Scientist: The target is a Nocardia protein of the YbaB/EbfC DNA-binding family, and the binder is a nanobody.

Target sequence: MSNPVMDEIEARARRALNRLRDLGDEMAKVRARESSEDGAVTVEVDGSGALRDLRFTSAVSRMSPGEFEQVVVSTAHRAAAEAMARMGALITEFNEESAAQT

Starting nanobody, numbered sequentially like the target: QVQLQESGGGLVQAGGSLRLSCAASGSISSIVITGWYRQAPGKEREFVAGITSFGSTAYADSVKGRFTISRDNDTVYLQMNSLKPEDTAVYYCAAGSLAYLVRGGHGGYWGQGTQVTVSS

Predicted starting complex, target first:
Amino acid sequence: MSNPVMDEIEARARRALNRLRDLGDEMAKVRARESSEDGAVTVEVDGSGALRDLRFTSAVSRMSPGEFEQVVVSTAHRAAAEAMARMGALITEFNEESAAQT
Amino acid sequence: QVQLQESGGGLVQAGGSLRLSCAASGSISSIVITGWYRQAPGKEREFVAGITSFGSTAYADSVKGRFTISRDNDTVYLQMNSLKPEDTAVYYCAAGSLAYLVRGGHGGYWGQGTQVTVSS
């Protein structure tokens, strides 16, 4: 004989787990890609800020080593900031949906 | 800490070839950029070629078509063909780590340099 109260508790738990899995999947898809002003350097990061791609063109040959480092660092910081903003938006949306389902 | 060791320099006649090697040792797992710079007497150090751990390459206009940068694990090579007297310089290997990029650090690791002399 089924227990309707226990069945409803189980169904709610499964929906919560599915929503958490969906959030995790969306966060794992986050990528941010930024280029320097002249396009000489392009950086791609994931949602954790980890480096996923780093490309440069021959334009870097006209930079000093210090200029090149500064361009790479500033480009990476912009990419990381965008990735963090997307992660924050996903978490905010998830929290708002959870509150609406009370 | 990362140590870079250049090798392969020497004396060669114009039109000849040399292959430079840059072997990295130490805490090398985070190196994401390796490149070659050169400095002739009385001149500023200039970029020659670079390669990322993702395979992207770049070359100075003066060496395009003659030099090829490549990577095999922790060693980066610079194949120099059709050498000219103007290529005479001390060649330096340089590498940048992910930790320096993330923290906004300055400077990378530099080798001690290897002399390349191209006679006419």

Where is the site?

Colleague: It spans the target's R52–F56 strand, flanking loop residues L51 and T57, and helical surface including P65, F68, E69 and V72. Every structure and binding change here comes from prediction, not measurement. Each design is compared with the template, the best so far.

Scientist: Is S56W/T57V/L98Y likely to hurt the interaction?

Colleague: Yes, badly, and no reliable pose emerges. In the template, binder S56 hydrogen-bonds to the target's F56 backbone, binder T57 grazes that residue, and L98 rests on target L51. The three effects can't be separated here.

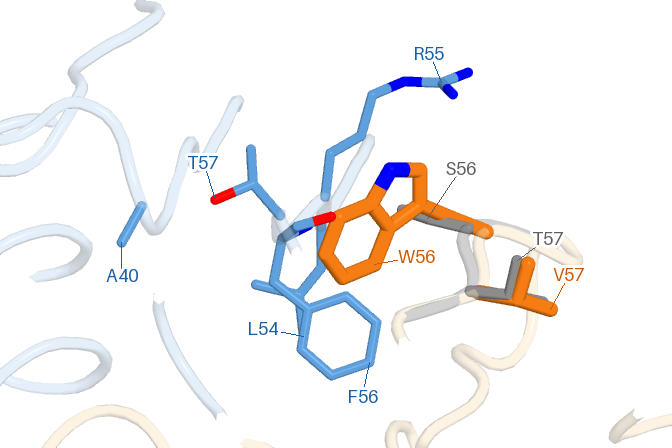
S56W/T57V overlaid on the template's pose near target R55 and F56, with old side chains gray, new ones orange and target residues blue. Only one of the repeated predictions is pictured each time, with dashes for its possible hydrogen bonds; the description keeps to bonds found in a majority of the models.

Scientist: Does S56W alone bind less well than the template?

Colleague: Yes, far less well by prediction, again without a credible pose. Serine in this CDR2 position lies against target R55 while bonding to the backbone. Tryptophan probably can't fit so close to the strand.

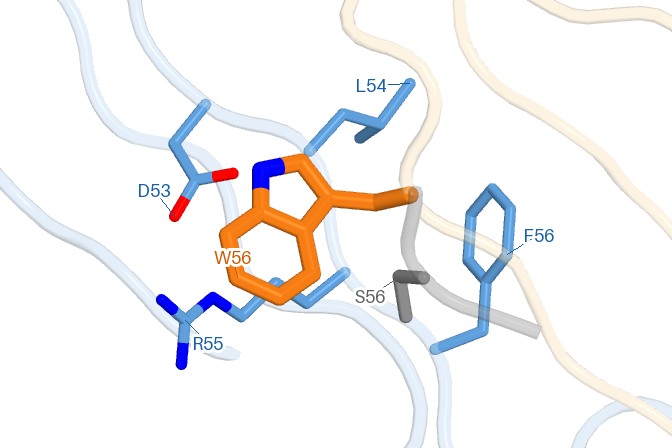
S56W beside target L54, R55 and F56.

Scientist: Is I33E/G50S/T52G a stronger binder?

Colleague: No, it's predicted to be much weaker, with no settled placement. I33 in CDR1 touches target L54 and F68, a greasy patch that should suit glutamate poorly. Glycine also removes T52's hydrogen bond to the L54 backbone, while G50 only skims target F56.

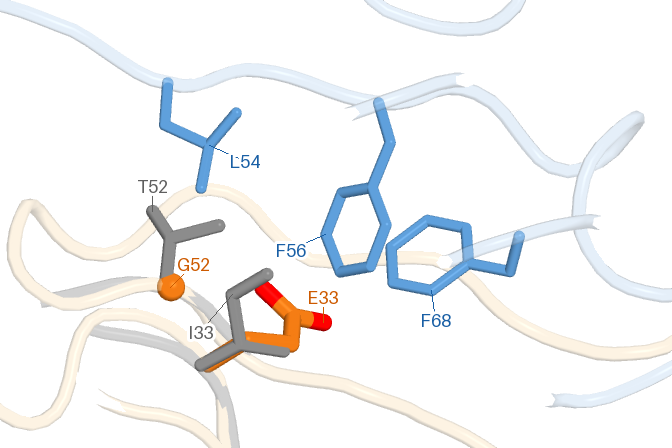
I33E/T52G on the template's pose, with target L54, F56 and F68.

Scientist: Would I33M/F54E/H106S harm binding?

Colleague: Yes, the model expects severe harm and can't place it confidently. Methionine keeps position 33 hydrophobic, and H106 hardly reaches target E69. Binder F54, however, covers target L51 through L54, so a charge there, near D53, is a plausible but unisolated cause.

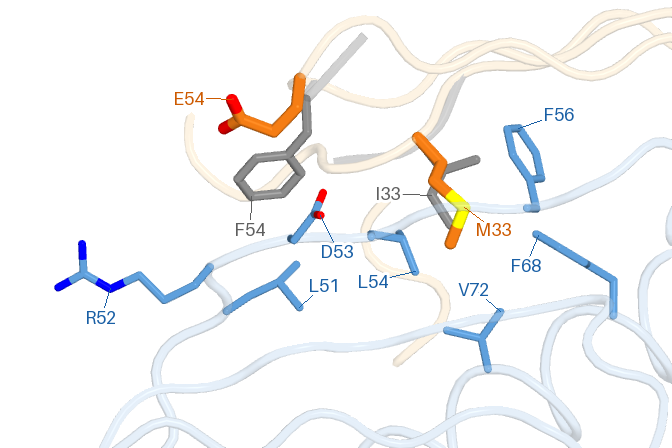
F54E/I33M on the template's pose, with target L51–L54 and F68.

Scientist: Does F54L bind less well?

Colleague: Yes, much less well in the prediction, and its pose is uncertain. Hydrophobicity alone apparently isn't enough: the flat ring may cover that stretch of target strand in a way branched leucine can't.

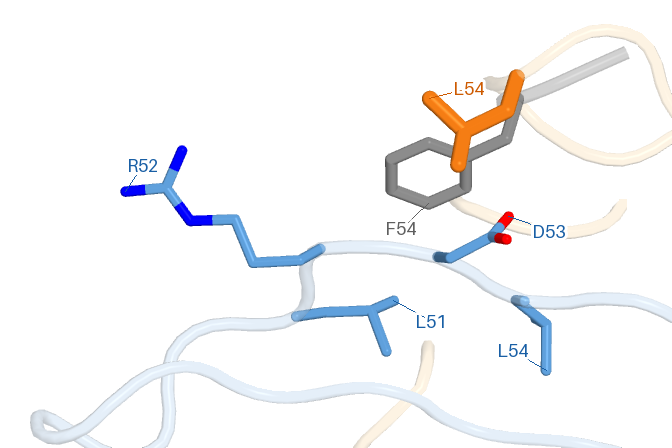
F54L on the template's pose, with target L51–L54.

Scientist: Is G105F stronger?

Colleague: Yes, it's predicted to be far stronger, and it becomes the template. This CDR3 glycine scarcely meets target E69, whereas phenylalanine packs against it, probably burying more helix surface. The gain comes despite two lost framework contacts: D61's salt bridge to target R62 and K64's hydrogen bond to target S58.

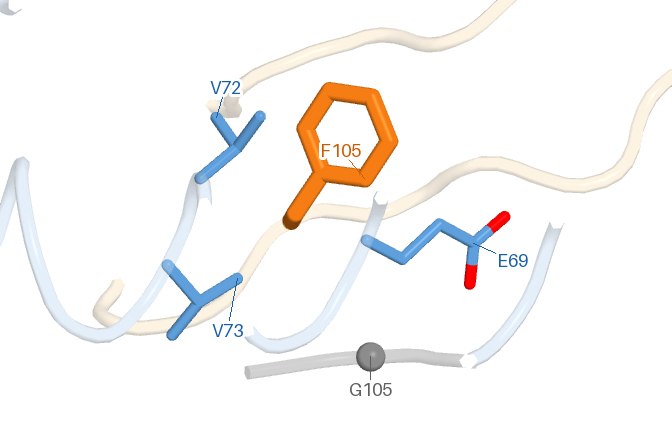
G105F with target E69, V72 and V73, the old binder overlaid on the new pose.

Scientist: Is F54L/G104S/F105R likely to hurt?

Colleague: Yes, heavily, with no dependable pose predicted. It removes the rings on both the target's strand and its E69, and changes a glycine that brushes target V73. F54L was already damaging alone, so this says little about the other two.

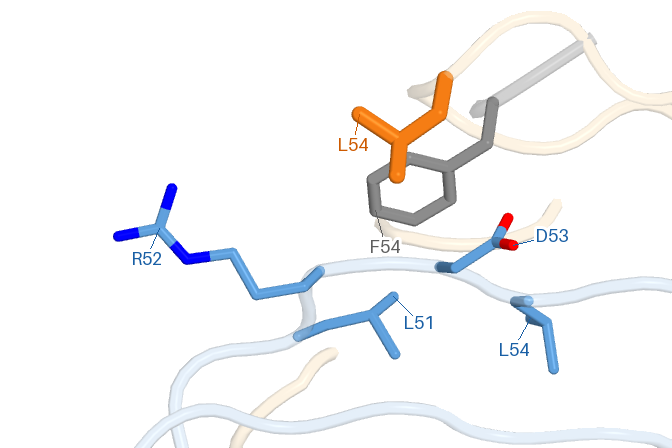
F54L beside target L51–L54.

Scientist: Does S56P/A58G/F105L bind less well than the template?

Colleague: Yes, computed binding falls sharply, leaving no clear pose. Proline lacks serine's ability to donate a hydrogen bond to the target's F56 backbone, glycine drops the methyl touching target F56 and T57, and leucine replaces the ring on E69. Any could contribute.

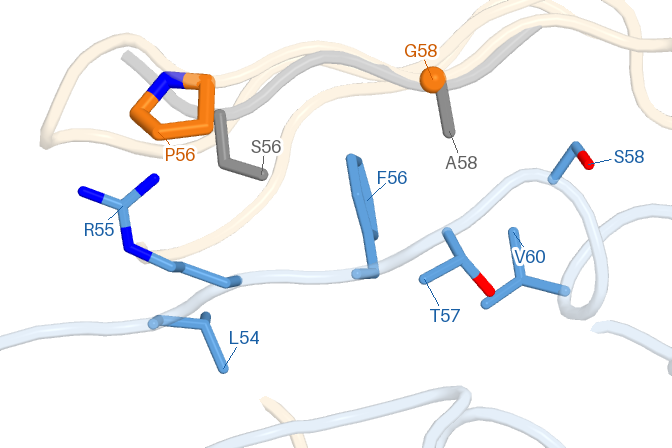
S56P/A58G on the template's pose, with target R55, F56 and T57.

Scientist: Is T52S a stronger binder?

Colleague: No, it's predicted to be weaker. Serine keeps the hydrogen bond and packing with target L54 but loses contact with target F56. Threonine's methyl may matter in this template.

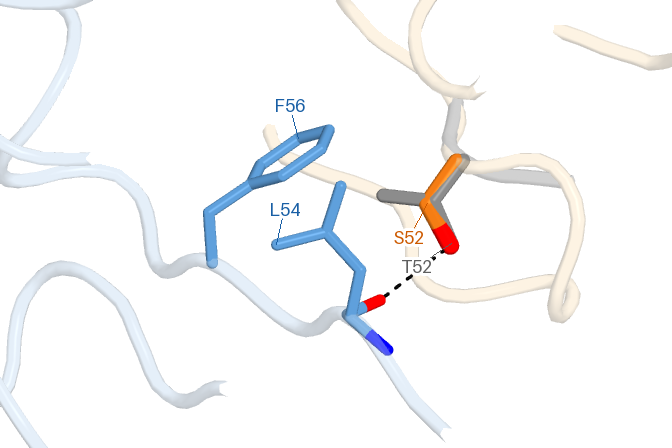
T52S with target L54 and F56.

Scientist: Would G107D hurt the interaction?

Colleague: Yes, it likely hurts a great deal. This CDR3 glycine lightly touches target E69, while aspartate makes no lasting contact, perhaps because the two acids repel. Binder K64 regains its bond to target S58, which doesn't compensate.

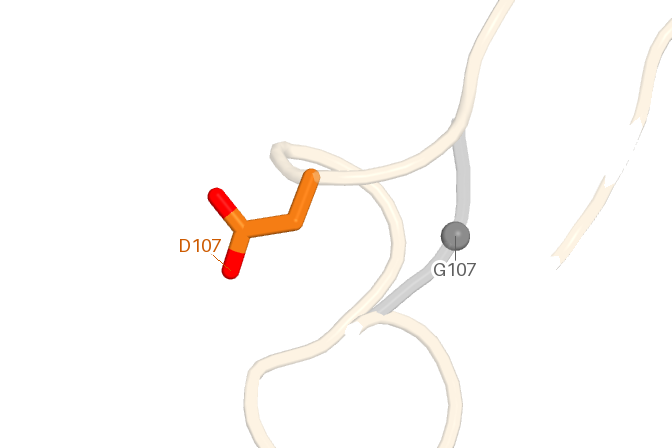
G107D, the old binder overlaid on the new pose, with no target residue close enough to draw.

Scientist: Does G50N/G104R/G107A bind less well?

Colleague: Yes, far less well in the model, with no trustworthy pose. These glycines only graze target F56, V73 and E69, respectively, so the contacts explain little. Crowding or lost backbone flexibility is possible.

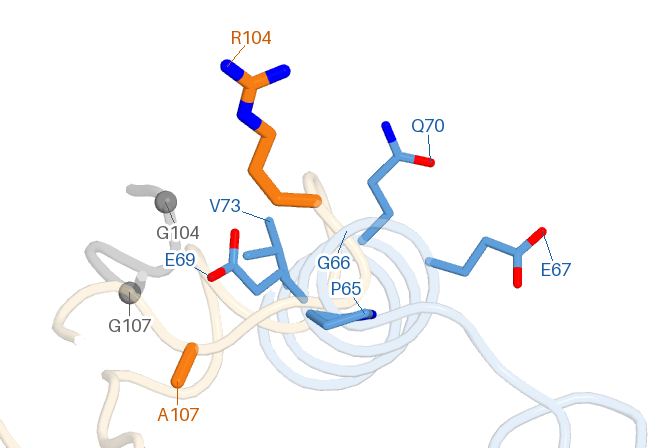
G104R/G107A on the template's pose, with target P65, E69 and V73.

Scientist: Is S53I/H106R/G107F stronger?

Colleague: Yes, it's predicted to be stronger, and all three edits enter the template. Where glycine merely brushed E69, F107 lies against target P65, F68 and E69, and makes a backbone hydrogen bond to E69. R106 gains a faint touch on E69, position 53 still has no stable contact, and binder V102 now meets target A76. The ring looks the likeliest contributor, though no design isolates it.

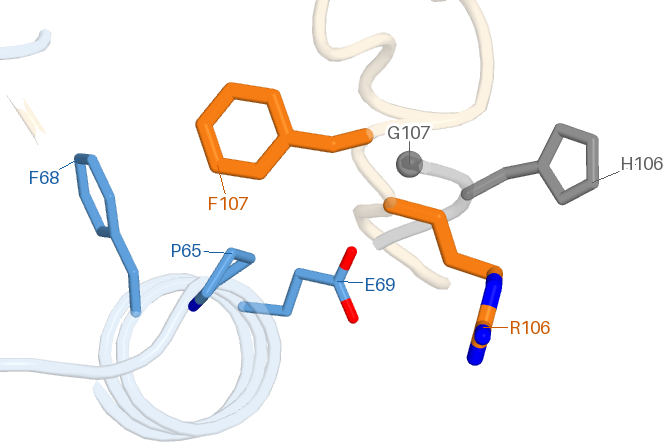
G107F/H106R with target P65, F68 and E69.

Scientist: Is R103A likely to hurt?

Colleague: No, the interaction probably stays about the same. This CDR3 arginine only skims target H77, so alanine has little to lose by making no contact. The template keeps R103.

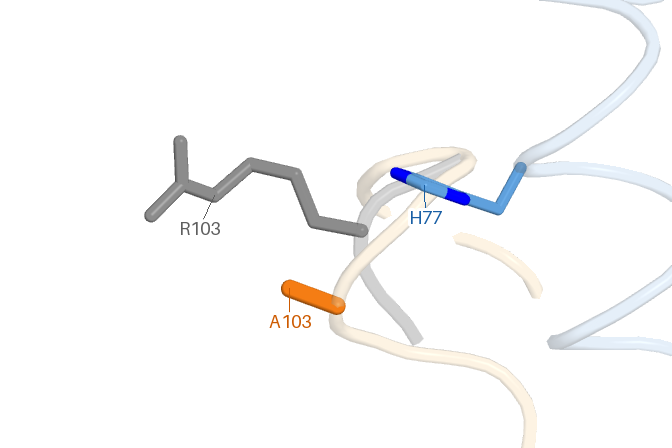
R103A near target H77.

Scientist: Does Y59S bind less well?

Colleague: No, it's expected to bind about as well, and isn't carried forward. The CDR2 tyrosine brushes target S58 and S61, and serine still brushes S58, suggesting a peripheral position.

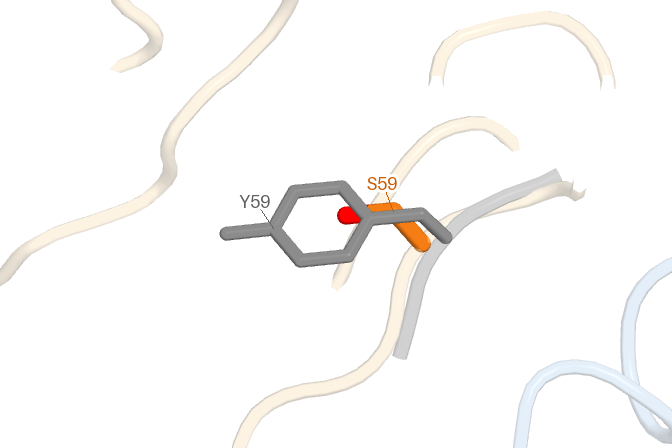
Y59S, with no target residue close enough to draw.

Scientist: Is T52V a stronger binder?

Colleague: No, it's predicted to be much weaker. Valine has threonine's shape and still touches target L54 and F56, but has no hydroxyl to bond to the L54 backbone. Binder S56 also loses its hydrogen bond, and V32 its contact with L54, so that hydroxyl may hold neighboring residues in register.

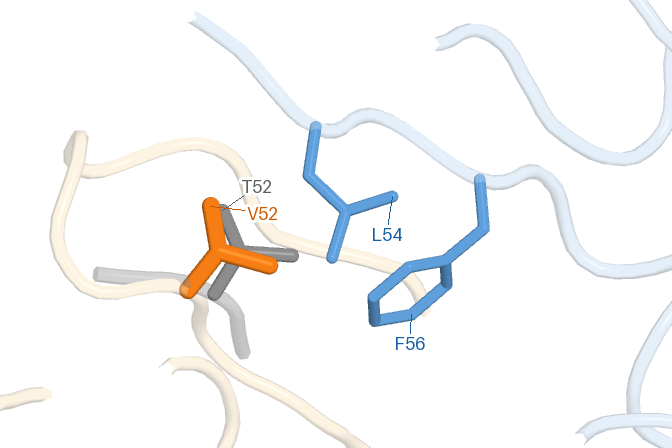
T52V with target L54 and F56.

Scientist: Would T52I harm binding?

Colleague: Yes, severely by prediction, and no convincing pose remains. Isoleucine also lacks the hydroxyl, and its extra bulk may crowd the target's strand.

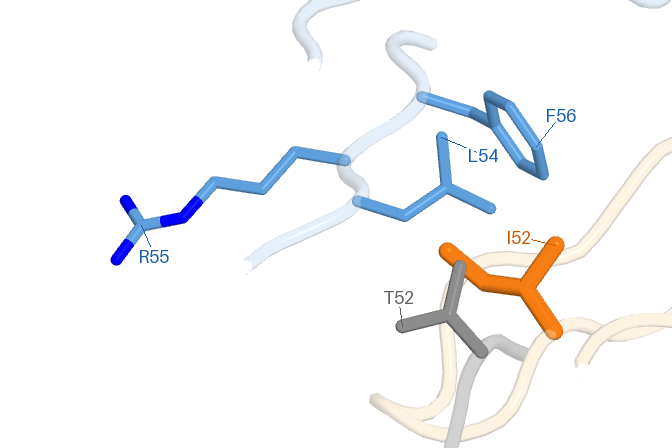
T52I on the template's pose, with target L54, R55 and F56.

Scientist: Does T52S bind less well on the current template?

Colleague: No, here it's predicted to bind about as well, and the template keeps threonine. As before, serine holds the bond to target L54 and loses contact with F56. The contacts don't explain the different outcome, though the added CDR3 packing might make the methyl dispensable.

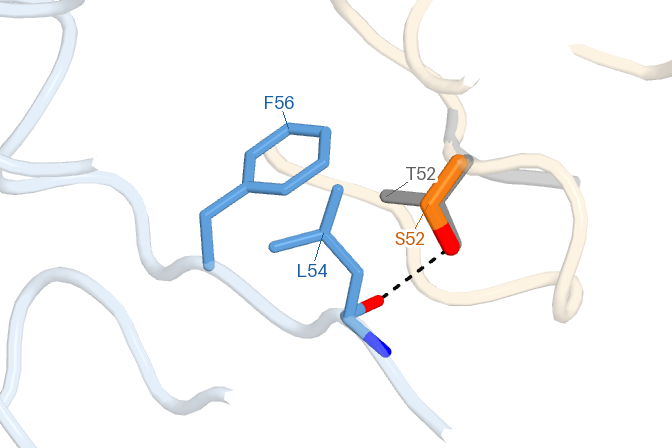
T52S in the current template, with target L54 and F56.

Scientist: Which design is best overall?

Colleague: The one carrying S53I/G105F/H106R/G107F. It's predicted to bind far better than the start, with moderate confidence in the modelled interface, where the D61 and K64 contacts are both present again.

Its sequence: QVQLQESGGGLVQAGGSLRLSCAASGSISSIVITGWYRQAPGKEREFVAGITIFGSTAYADSVKGRFTISRDNDTVYLQMNSLKPEDTAVYYCAAGSLAYLVRGFRFGYWGQGTQVTVSS

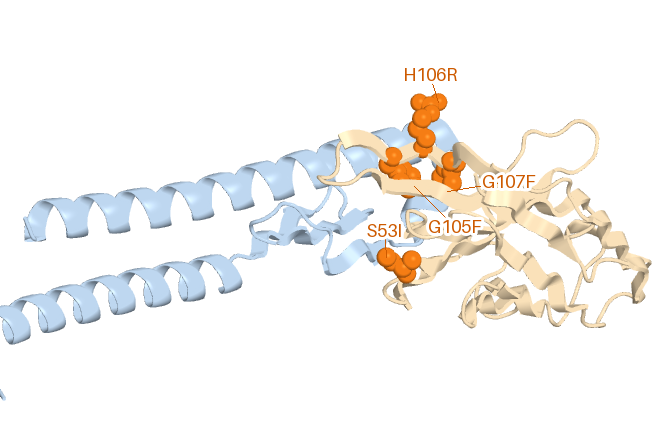
The final complex, with the target pale blue, the binder pale orange and side chains that differ from the start as orange spheres.

Scientist: So what does this target want from a binder?

Colleague: Along the target's strand, the predictions favor a small hydroxyl side chain at binder position 52, with threonine the safer choice, serine at 56, and phenylalanine at 54. Along the helix, they favor phenylalanine at 105, against target E69 and V72, and probably at 107, against P65, F68 and E69. Hydrophobic I33 on target L54 and F68 seems worth keeping, though it never changes alone. Binder positions 59 and 103 tolerate smaller residues. The predictions argue against valine or isoleucine at 52, leucine at 54, tryptophan's bulk at 56, and aspartate at 107 beside the target's acidic E69.